Scientist: An arginine stands out on one helix of this site, offering both a charged tip and a long hydrocarbon stem. The target is a gamma-glutamylcyclotransferase family protein from Streptomyces, possibly one domain of it.

Its sequence is: MIEHPVGEERPFFVYGTLRPGGYNHDRFLAGRIGTEADAVLHGAVLHDGPGYPYVVPAHGGRVVGTLLTPSSGDYSDLFGLLDRLELPVGYERVAMDVERVRDGARVSAWVFLASPDAPLGPVIESGDWFDRP

The starting 67-residue minibinder is: NDEDEEEYRRRELEKAIRYVREVAEEEGLSPEEVETVIKKLEKLARDFGEVDYEEIAEYVPFFFNPN

Folding the sequences together gives this model.
Amino acid sequence: MIEHPVGEERPFFVYGTLRPGGYNHDRFLAGRIGTEADAVLHGAVLHDGPGYPYVVPAHGGRVVGTLLTPSSGDYSDLFGLLDRLELPVGYERVAMDVERVRDGARVSAWVFLASPDAPLGPVIESGDWFDRP
Amino acid sequence: NDEDEEEYRRRELEKAIRYVREVAEEEGLSPEEVETVIKKLEKLARDFGEVDYEEIAEYVPFFFNPN
Repeated sequence: MIEHPVGEERPFFVYGTLRPGGYNHDRFLAGRIGTEADAVLHGAVLHDGPGYPYVVPAHGGRVVGTLLTPSSGDYSDLFGLLDRLELPVGYERVAMDVERVRDGARVSAWVFLASPDAPLGPVIESGDWFDRP
Repeated sequence: NDEDEEEYRRRELEKAIRYVREVAEEEGLSPEEVETVIKKLEKLARDFGEVDYEEIAEYVPFFFNPN
């Protein structure tokens, strides 16, 4: 269907405090999200940091998260909001494929990965911020 | 003009920094945690322009407990 390259709208894969049920979800995302779907990011691992999560690329790893699709007409505002929240605190936005759990679909999504100088803590073996010791 | 806008942003950032210090005092946060958040606020203000204290203050919880 669409053959145009880079720059098309993408949902956001979130894996920590912005997931539904996370500390920051309702505070920043209420009223902006059209759909939420369980998803898994392959080829990455979840780390603790100083009390909040980081994700880095890693062969064979997996991270549990949620695909958030903006409400109709809200993409540009949500994109700008997430950059204002994430980039100052040591994350970088990259496009990655994630697996949507309900149907196994491969979805190109925005992911905020740890910047190279992020203070990585231990790996969270479950890959799931909500299932950590 | 440009000078007025710059002074406005400076004043708004100062309000946000004062708010962070008040939160830190109430929550018993370490000086290191406070300084880290202040650096994030300064980066936000520098990189994204056109922000005011009320908007910046709403981001403070995220800057203490991101992503």

Colleague: That is target R84, which lies near a nonpolar stretch formed by target L85, L87, P88 and V89. All structures and binding effects we discuss are computed, with none measured in a laboratory.

Scientist: What does D47L+E58F do? Binder D47, on helix 2, has no steady contact, and E58, on helix 3, grazes target R27 and F28.

Colleague: The mutant ranks higher and becomes the running best. L47 meets target L87, F58 lies against target F28, and binder K43 gains a hydrogen bond to the target L87 backbone. Nonpolar groups probably suit these surfaces better than acids, though neither edit is isolated.

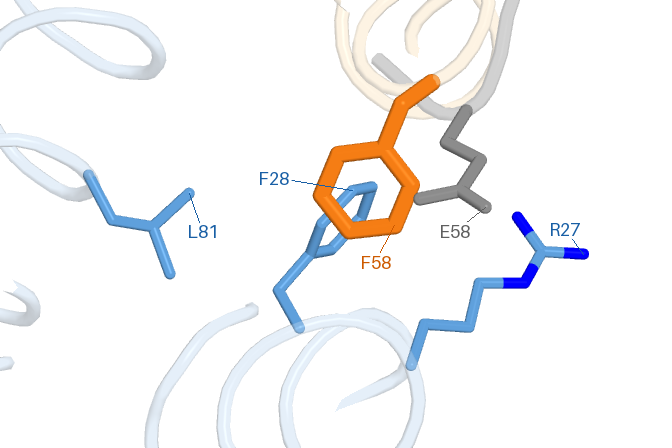
E58F is shown near target R27, F28 and L81, with the old side chain gray, the new one orange and target residues blue. These views use one predicted model apiece and draw its polar contacts as dashes; some don't hold up in repeat predictions, and the text doesn't count them.

Scientist: Binder L44, on helix 2, rests against target R84 and P88. What about L44Q?

Colleague: It is predicted to weaken binding. Glutamine still touches target P88 and hydrogen-bonds to the R84 backbone, but binder E55 loses its salt bridge to R84, and binder F63 leaves target L85. The new bond apparently cannot repay the disturbed packing.

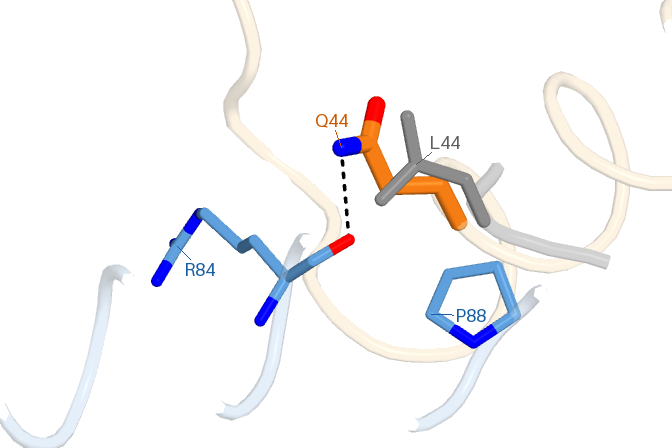
L44Q is shown with target R84 and P88.

Scientist: And F48Q? This loop phenylalanine lies against target D83 and R84.

Colleague: That mutant ranks far lower, and its placement on the target is uncertain. The ring probably covers the hydrocarbon portions of those charged residues, a job poorly suited to an amide.

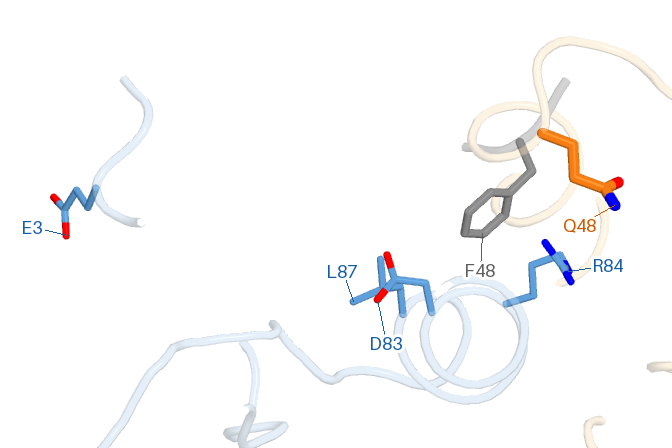
F48Q is shown near target D83, R84 and L87.

Scientist: K40R changes a helix 2 lysine that touches target P88 and V89. How does it fare?

Colleague: It is predicted to strengthen binding and is carried forward. Arginine keeps those contacts and adds a hydrogen bond to target Y52. Its longer, branched tip likely reaches the tyrosine while its stem stays packed.

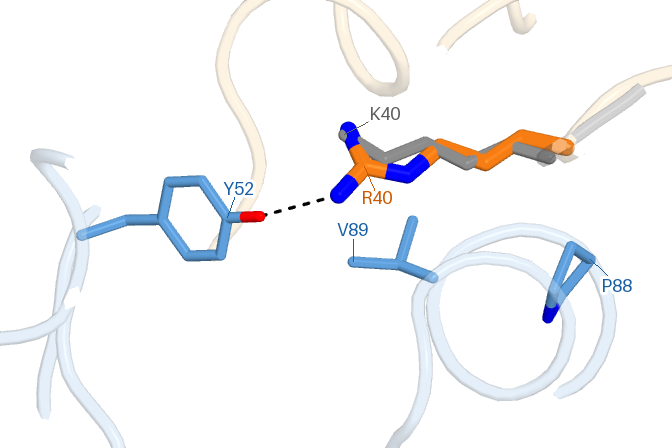
K40R is shown with target Y52, P88 and V89.

Scientist: What of R40A+F63V? Binder R40 has those contacts, while F63, on helix 3, covers target L85, P88 and V89.

Colleague: This is a far poorer predicted binder, with no reliable bound arrangement. Shortening both side chains may leave target P88 and V89 uncovered, but the blame cannot be apportioned.

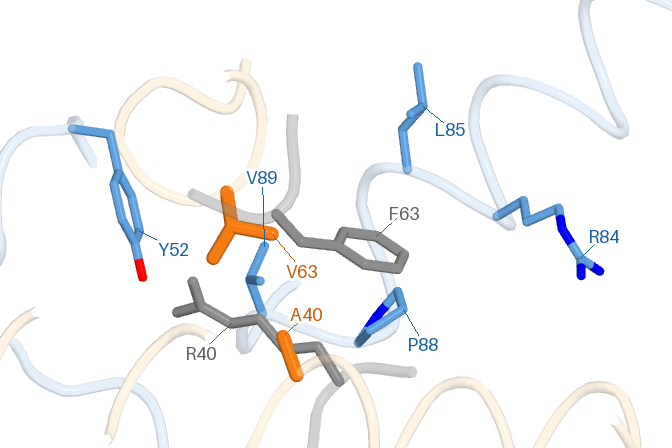
R40A+F63V is shown near target Y52, L85, P88 and V89.

Scientist: How does F48R do, replacing the ring beside target D83 and R84?

Colleague: It is inferior by the score. Arginine still touches target R84 but brings like charges together, and binder K43 and L47 lose their contacts with target L87. Repulsion and the loss of a nonpolar surface may both contribute.

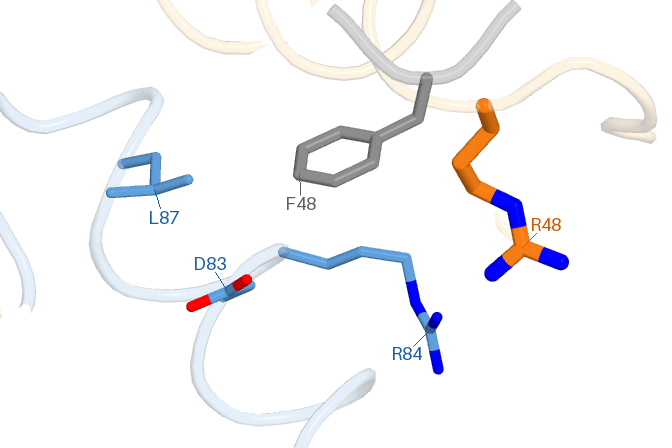
F48R is shown with target D83, R84 and L87.

Scientist: Consider R40I+P66F. Binder R40 bonds to target Y52 and touches P88 and V89. Binder P66, in the tail, meets target Y52 and V89, and its backbone bonds to target T17.

Colleague: Predicted binding weakens greatly. I40 retains only target V89, while F66 merely brushes target P50, G51 and Y52. Binder K43 trades its backbone partner for a salt bridge with target D117. Losing the bonds to target Y52 and T17 plausibly hurts, though either edit could dominate.

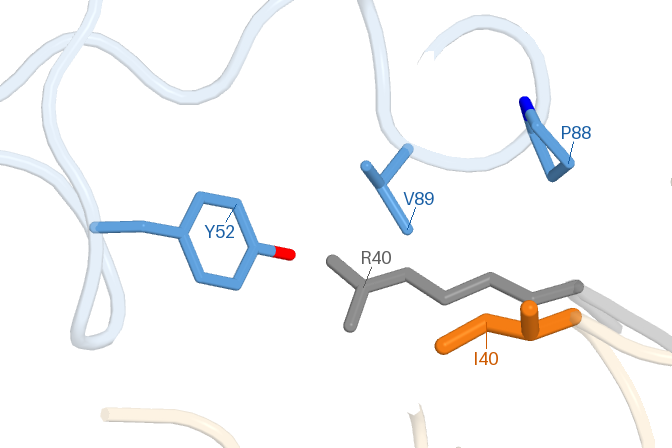
R40I is shown with target Y52, P88 and V89.

Scientist: Binder N65, also in the tail, touches target Y23 and bonds through its backbone to target N24. What does N65K change?

Colleague: The rank is about level, so N65 stays. Lysine preserves both interactions, probably because its stem can lie against the tyrosine and the backbone bond needs no particular side chain.

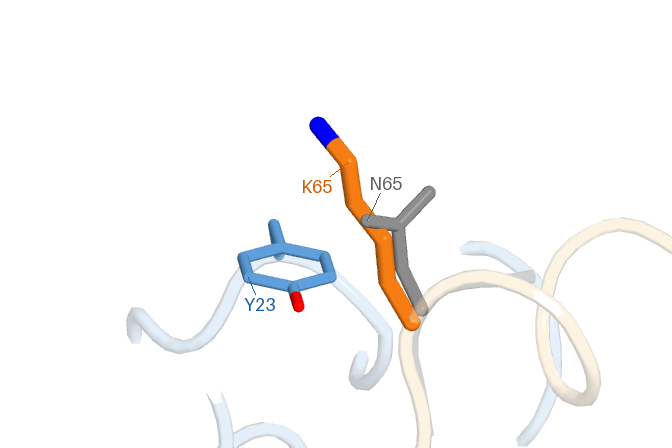
N65K is shown beside target Y23.

Scientist: And R40Q+Y59L+P66N? Binder R40 and P66 both contact target Y52 and V89, and Y59, on helix 3, rests on target R84 and L85.

Colleague: The mutant ranks much lower. Q40 keeps its packing without the bond to target Y52, and L59 touches only target L85. N66 bonds to target N24 and G51 instead of T17, while binder N65 loses its bond to N24. A rearranged tail may be costly, but the effects are entangled.

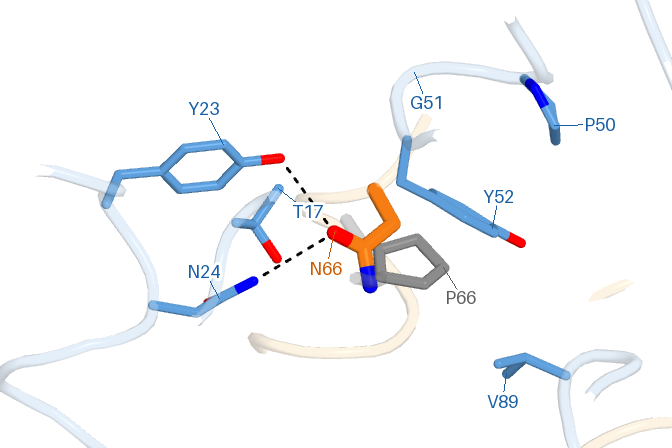
P66N is shown near target T17, N24, G51 and Y52.

Scientist: L44V+Y59H alters the leucine on target R84 and P88 and the tyrosine on target R84 and L85. What follows?

Colleague: It is far inferior by the score, and no dependable complex emerges. A shorter valine and a more polar histidine might together cover this target helix too poorly.

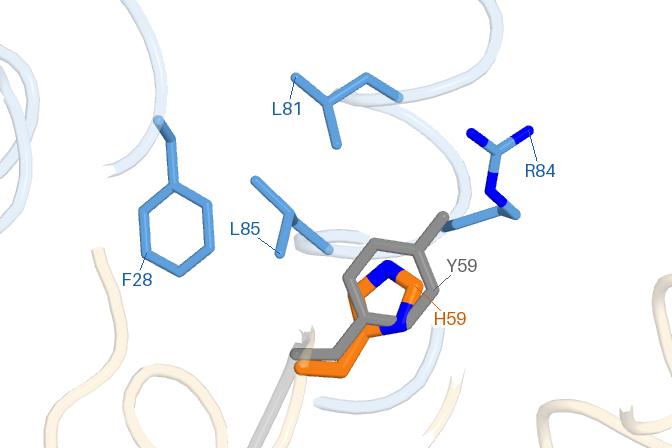
Y59H is shown with target F28, L81, R84 and L85.

Scientist: What about T36L+R46E+P61D? Binder T36 and R46, on helix 2, lack steady contacts, while P61, on helix 3, touches target R27.

Colleague: It is a poorer predicted binder. D61 forms a salt bridge with target R27, L36 and E46 remain unengaged, and binder K43 loses its bond to target L87. An exposed charge pair may gain little over contact with water, but the contacts do not settle the cause.

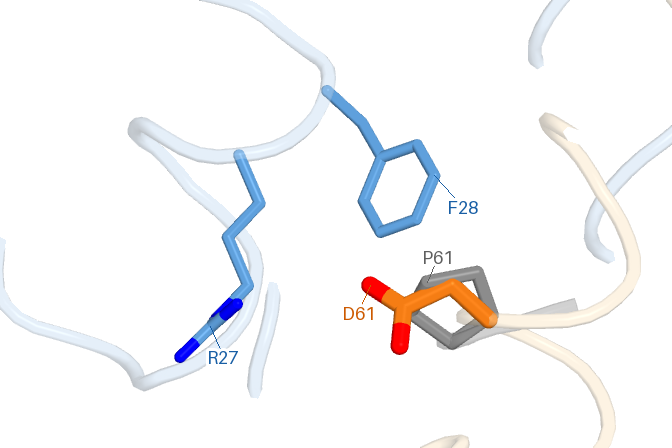
P61D is shown with target R27 and F28.

Scientist: F48I puts isoleucine in place of the ring on target D83 and R84. How does that compare?

Colleague: Predicted binding is essentially unchanged, and F48 stays. Isoleucine packs against target R84, and binder L47 gains target P88, although K43 loses its hydrogen bond. Set beside glutamine and arginine, this suggests that nonpolar bulk matters more here than aromaticity.

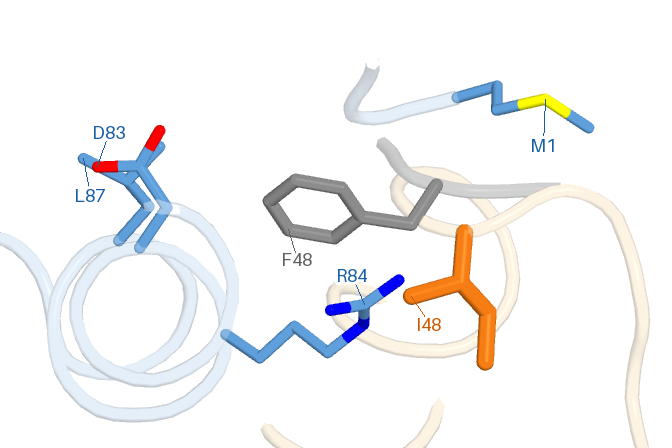
F48I is shown near target D83, R84 and L87.

Scientist: And Y8W+A24G+Y59L? Binder Y8 and A24, on helix 1, have no steady contacts, and Y59 lies against target R84 and L85.

Colleague: This mutant is superior by the score and becomes the running best. W8 and G24 stay off the interface, L59 touches target L85, and binder F58 gains packing and a backbone hydrogen bond with target R27. Leucine may let helix 3 settle differently, but it also appears in an earlier, much poorer mutant and cannot take sole credit.

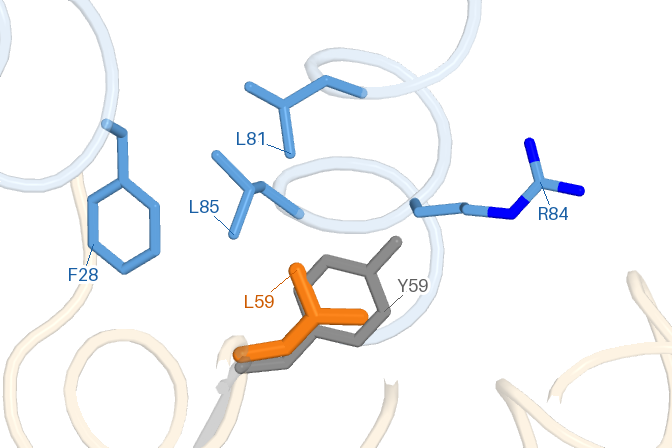
Y59L is shown with target F28, L81, R84 and L85.

Scientist: Binder F62, on helix 3, sits among target L18, N24, F28, L85, E86 and V89. What does F62D do?

Colleague: It is predicted to weaken binding sharply, leaving the binder's position unresolved. Aspartate probably fails to fill this largely nonpolar pocket and would bury a negative charge near target E86.

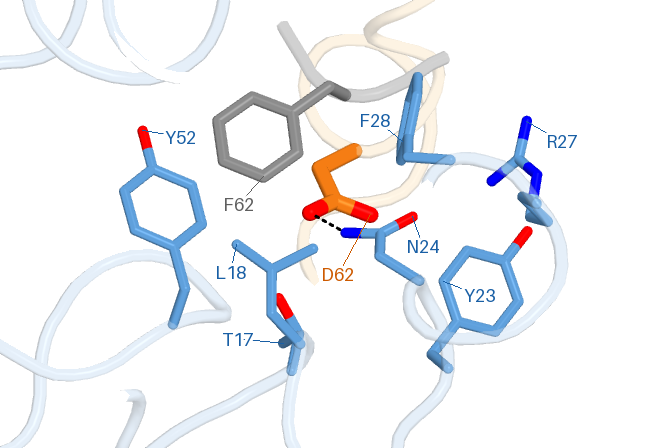
F62D is shown near target L18, Y23, N24 and F28.

Scientist: How about K43R+I56M+V60I? Binder K43, on helix 2, bonds to the target L87 backbone and touches P88. Binder I56 and V60, on helix 3, make no lasting contact.

Colleague: It is a better predicted binder, and all three edits are kept. R43 touches target P88 without the hydrogen bond, while M56 and I60 gain no target partners. The contacts do not explain the improvement, although packing within the binder might.

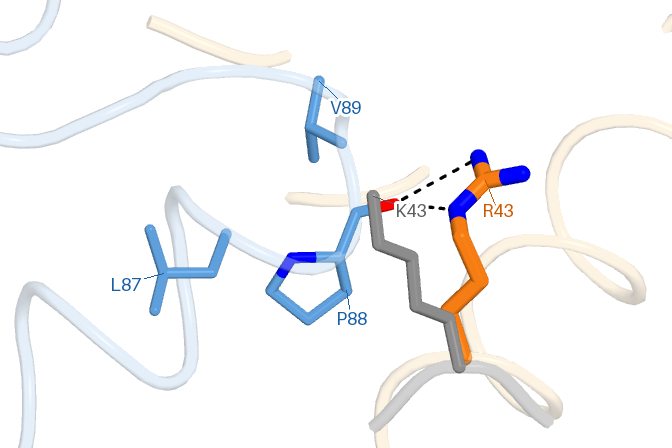
K43R is shown with target L87, P88 and V89.

Scientist: E26R reverses a charge on helix 1, at a position without steady target contact. Does it matter?

Colleague: The ranking hardly moves, so E26 remains. Arginine finds no partner either, presumably being too far from the target.

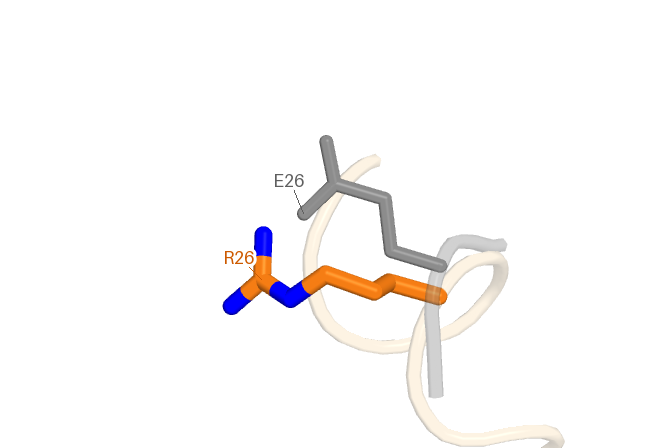
E26R is shown with no target residue close enough to draw.

Scientist: What happens with E55D+L59A? On helix 3, binder E55 forms a salt bridge with target R84, and L59 touches target L85.

Colleague: The mutant ranks lower. D55 loses the bridge, A59 scarcely reaches target L85, and binder F58 loses its hold on target R27. Both replacements may simply be too short, even though aspartate preserves the charge.

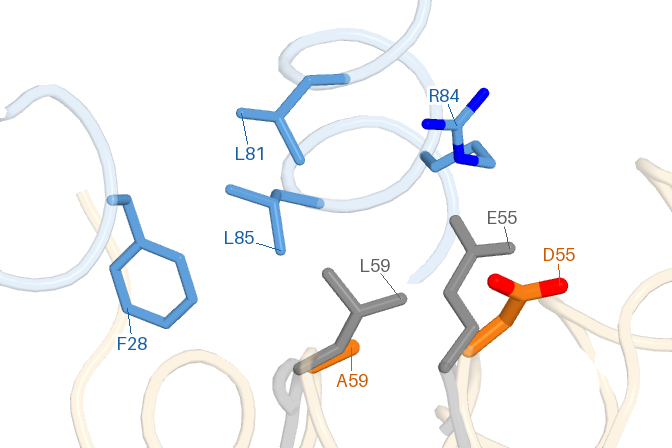
E55D+L59A is shown with target F28, L81, R84 and L85.

Scientist: And R40H+L44F+E55A? Binder R40 contacts target Y52, P88 and V89, binder L44 meets target R84 and P88, and binder E55 pairs with R84.

Colleague: Together they are predicted to weaken binding. H40 bonds to the target P88 backbone instead of Y52, F44 keeps leucine's partners, and A55 makes no steady contact. Losing the tyrosine bond and the salt bridge is a plausible, unseparated cause.

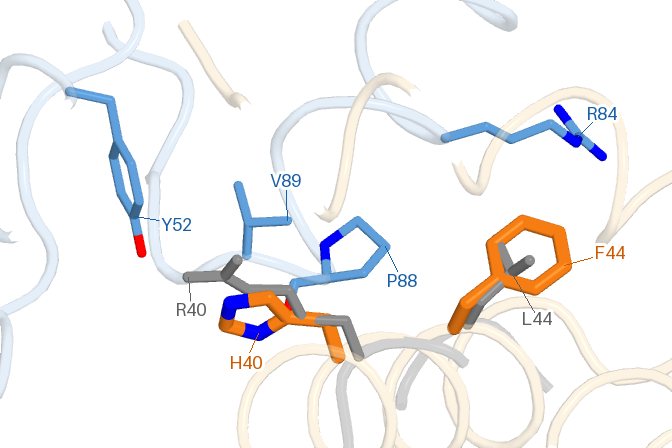
R40H+L44F is shown with target Y52, R84, P88 and V89.

Scientist: What about D4E+V37A+N65K? Binder D4, on helix 1, and V37, on helix 2, lack steady contacts, while N65 meets target Y23 and N24.

Colleague: It roughly ties with the running best and is not kept. E4 and A37 remain unengaged and K65 preserves the asparagine's contacts, consistent with N65K alone.

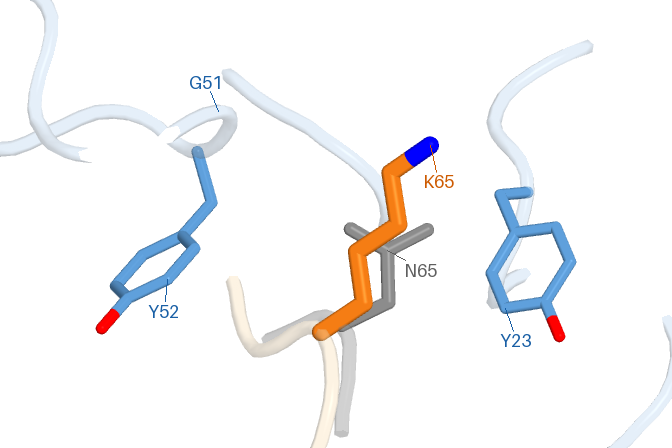
N65K is shown with target Y23, G51 and Y52.

Scientist: Which design is best overall?

Colleague: The one carrying Y8W+A24G+K40R+K43R+D47L+I56M+E58F+Y59L+V60I. It ranks far higher than the start, and its interface is confidently predicted.

Its sequence is: NDEDEEEWRRRELEKAIRYVREVGEEEGLSPEEVETVIKRLERLARLFGEVDYEEMAFLIPFFFNPN

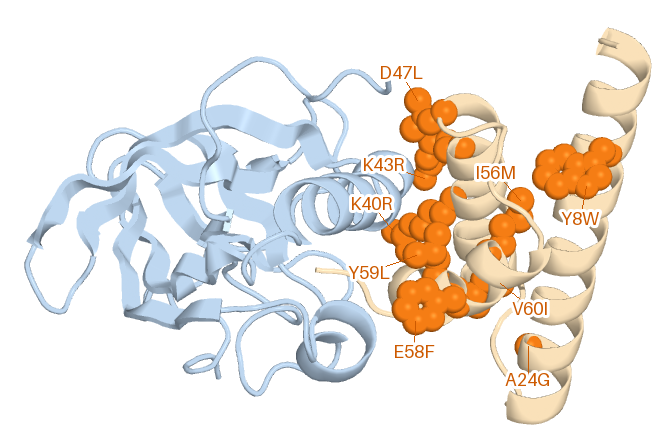
The final complex shows the target in pale blue and the binder in pale orange, with side chains that differ from the start as orange spheres.

Scientist: So what does this target want from a binder?

Colleague: The predictions favor broad nonpolar coverage. Binder F62 fills the pocket around target L18, F28 and L85, while binder L44 and either phenylalanine or isoleucine at 48 cover target R84. Binder L47, F58, L59 and F63 extend that surface, although their support comes from combined edits.

Around it, they favor polar groups with enough reach: arginine at binder position 40 for target Y52 and, less certainly, glutamate at 55 for target R84. The best design also keeps binder P66 and N67 bonded through their backbones to target T17, while binder position 65 accepts asparagine or lysine.

They disfavor polar or charged replacements at binder positions 44, 48 and 62, and combinations that cut contacting side chains down to alanine. A new hydrogen bond or salt bridge does not ensure better predicted binding, especially when existing contacts are lost along with it.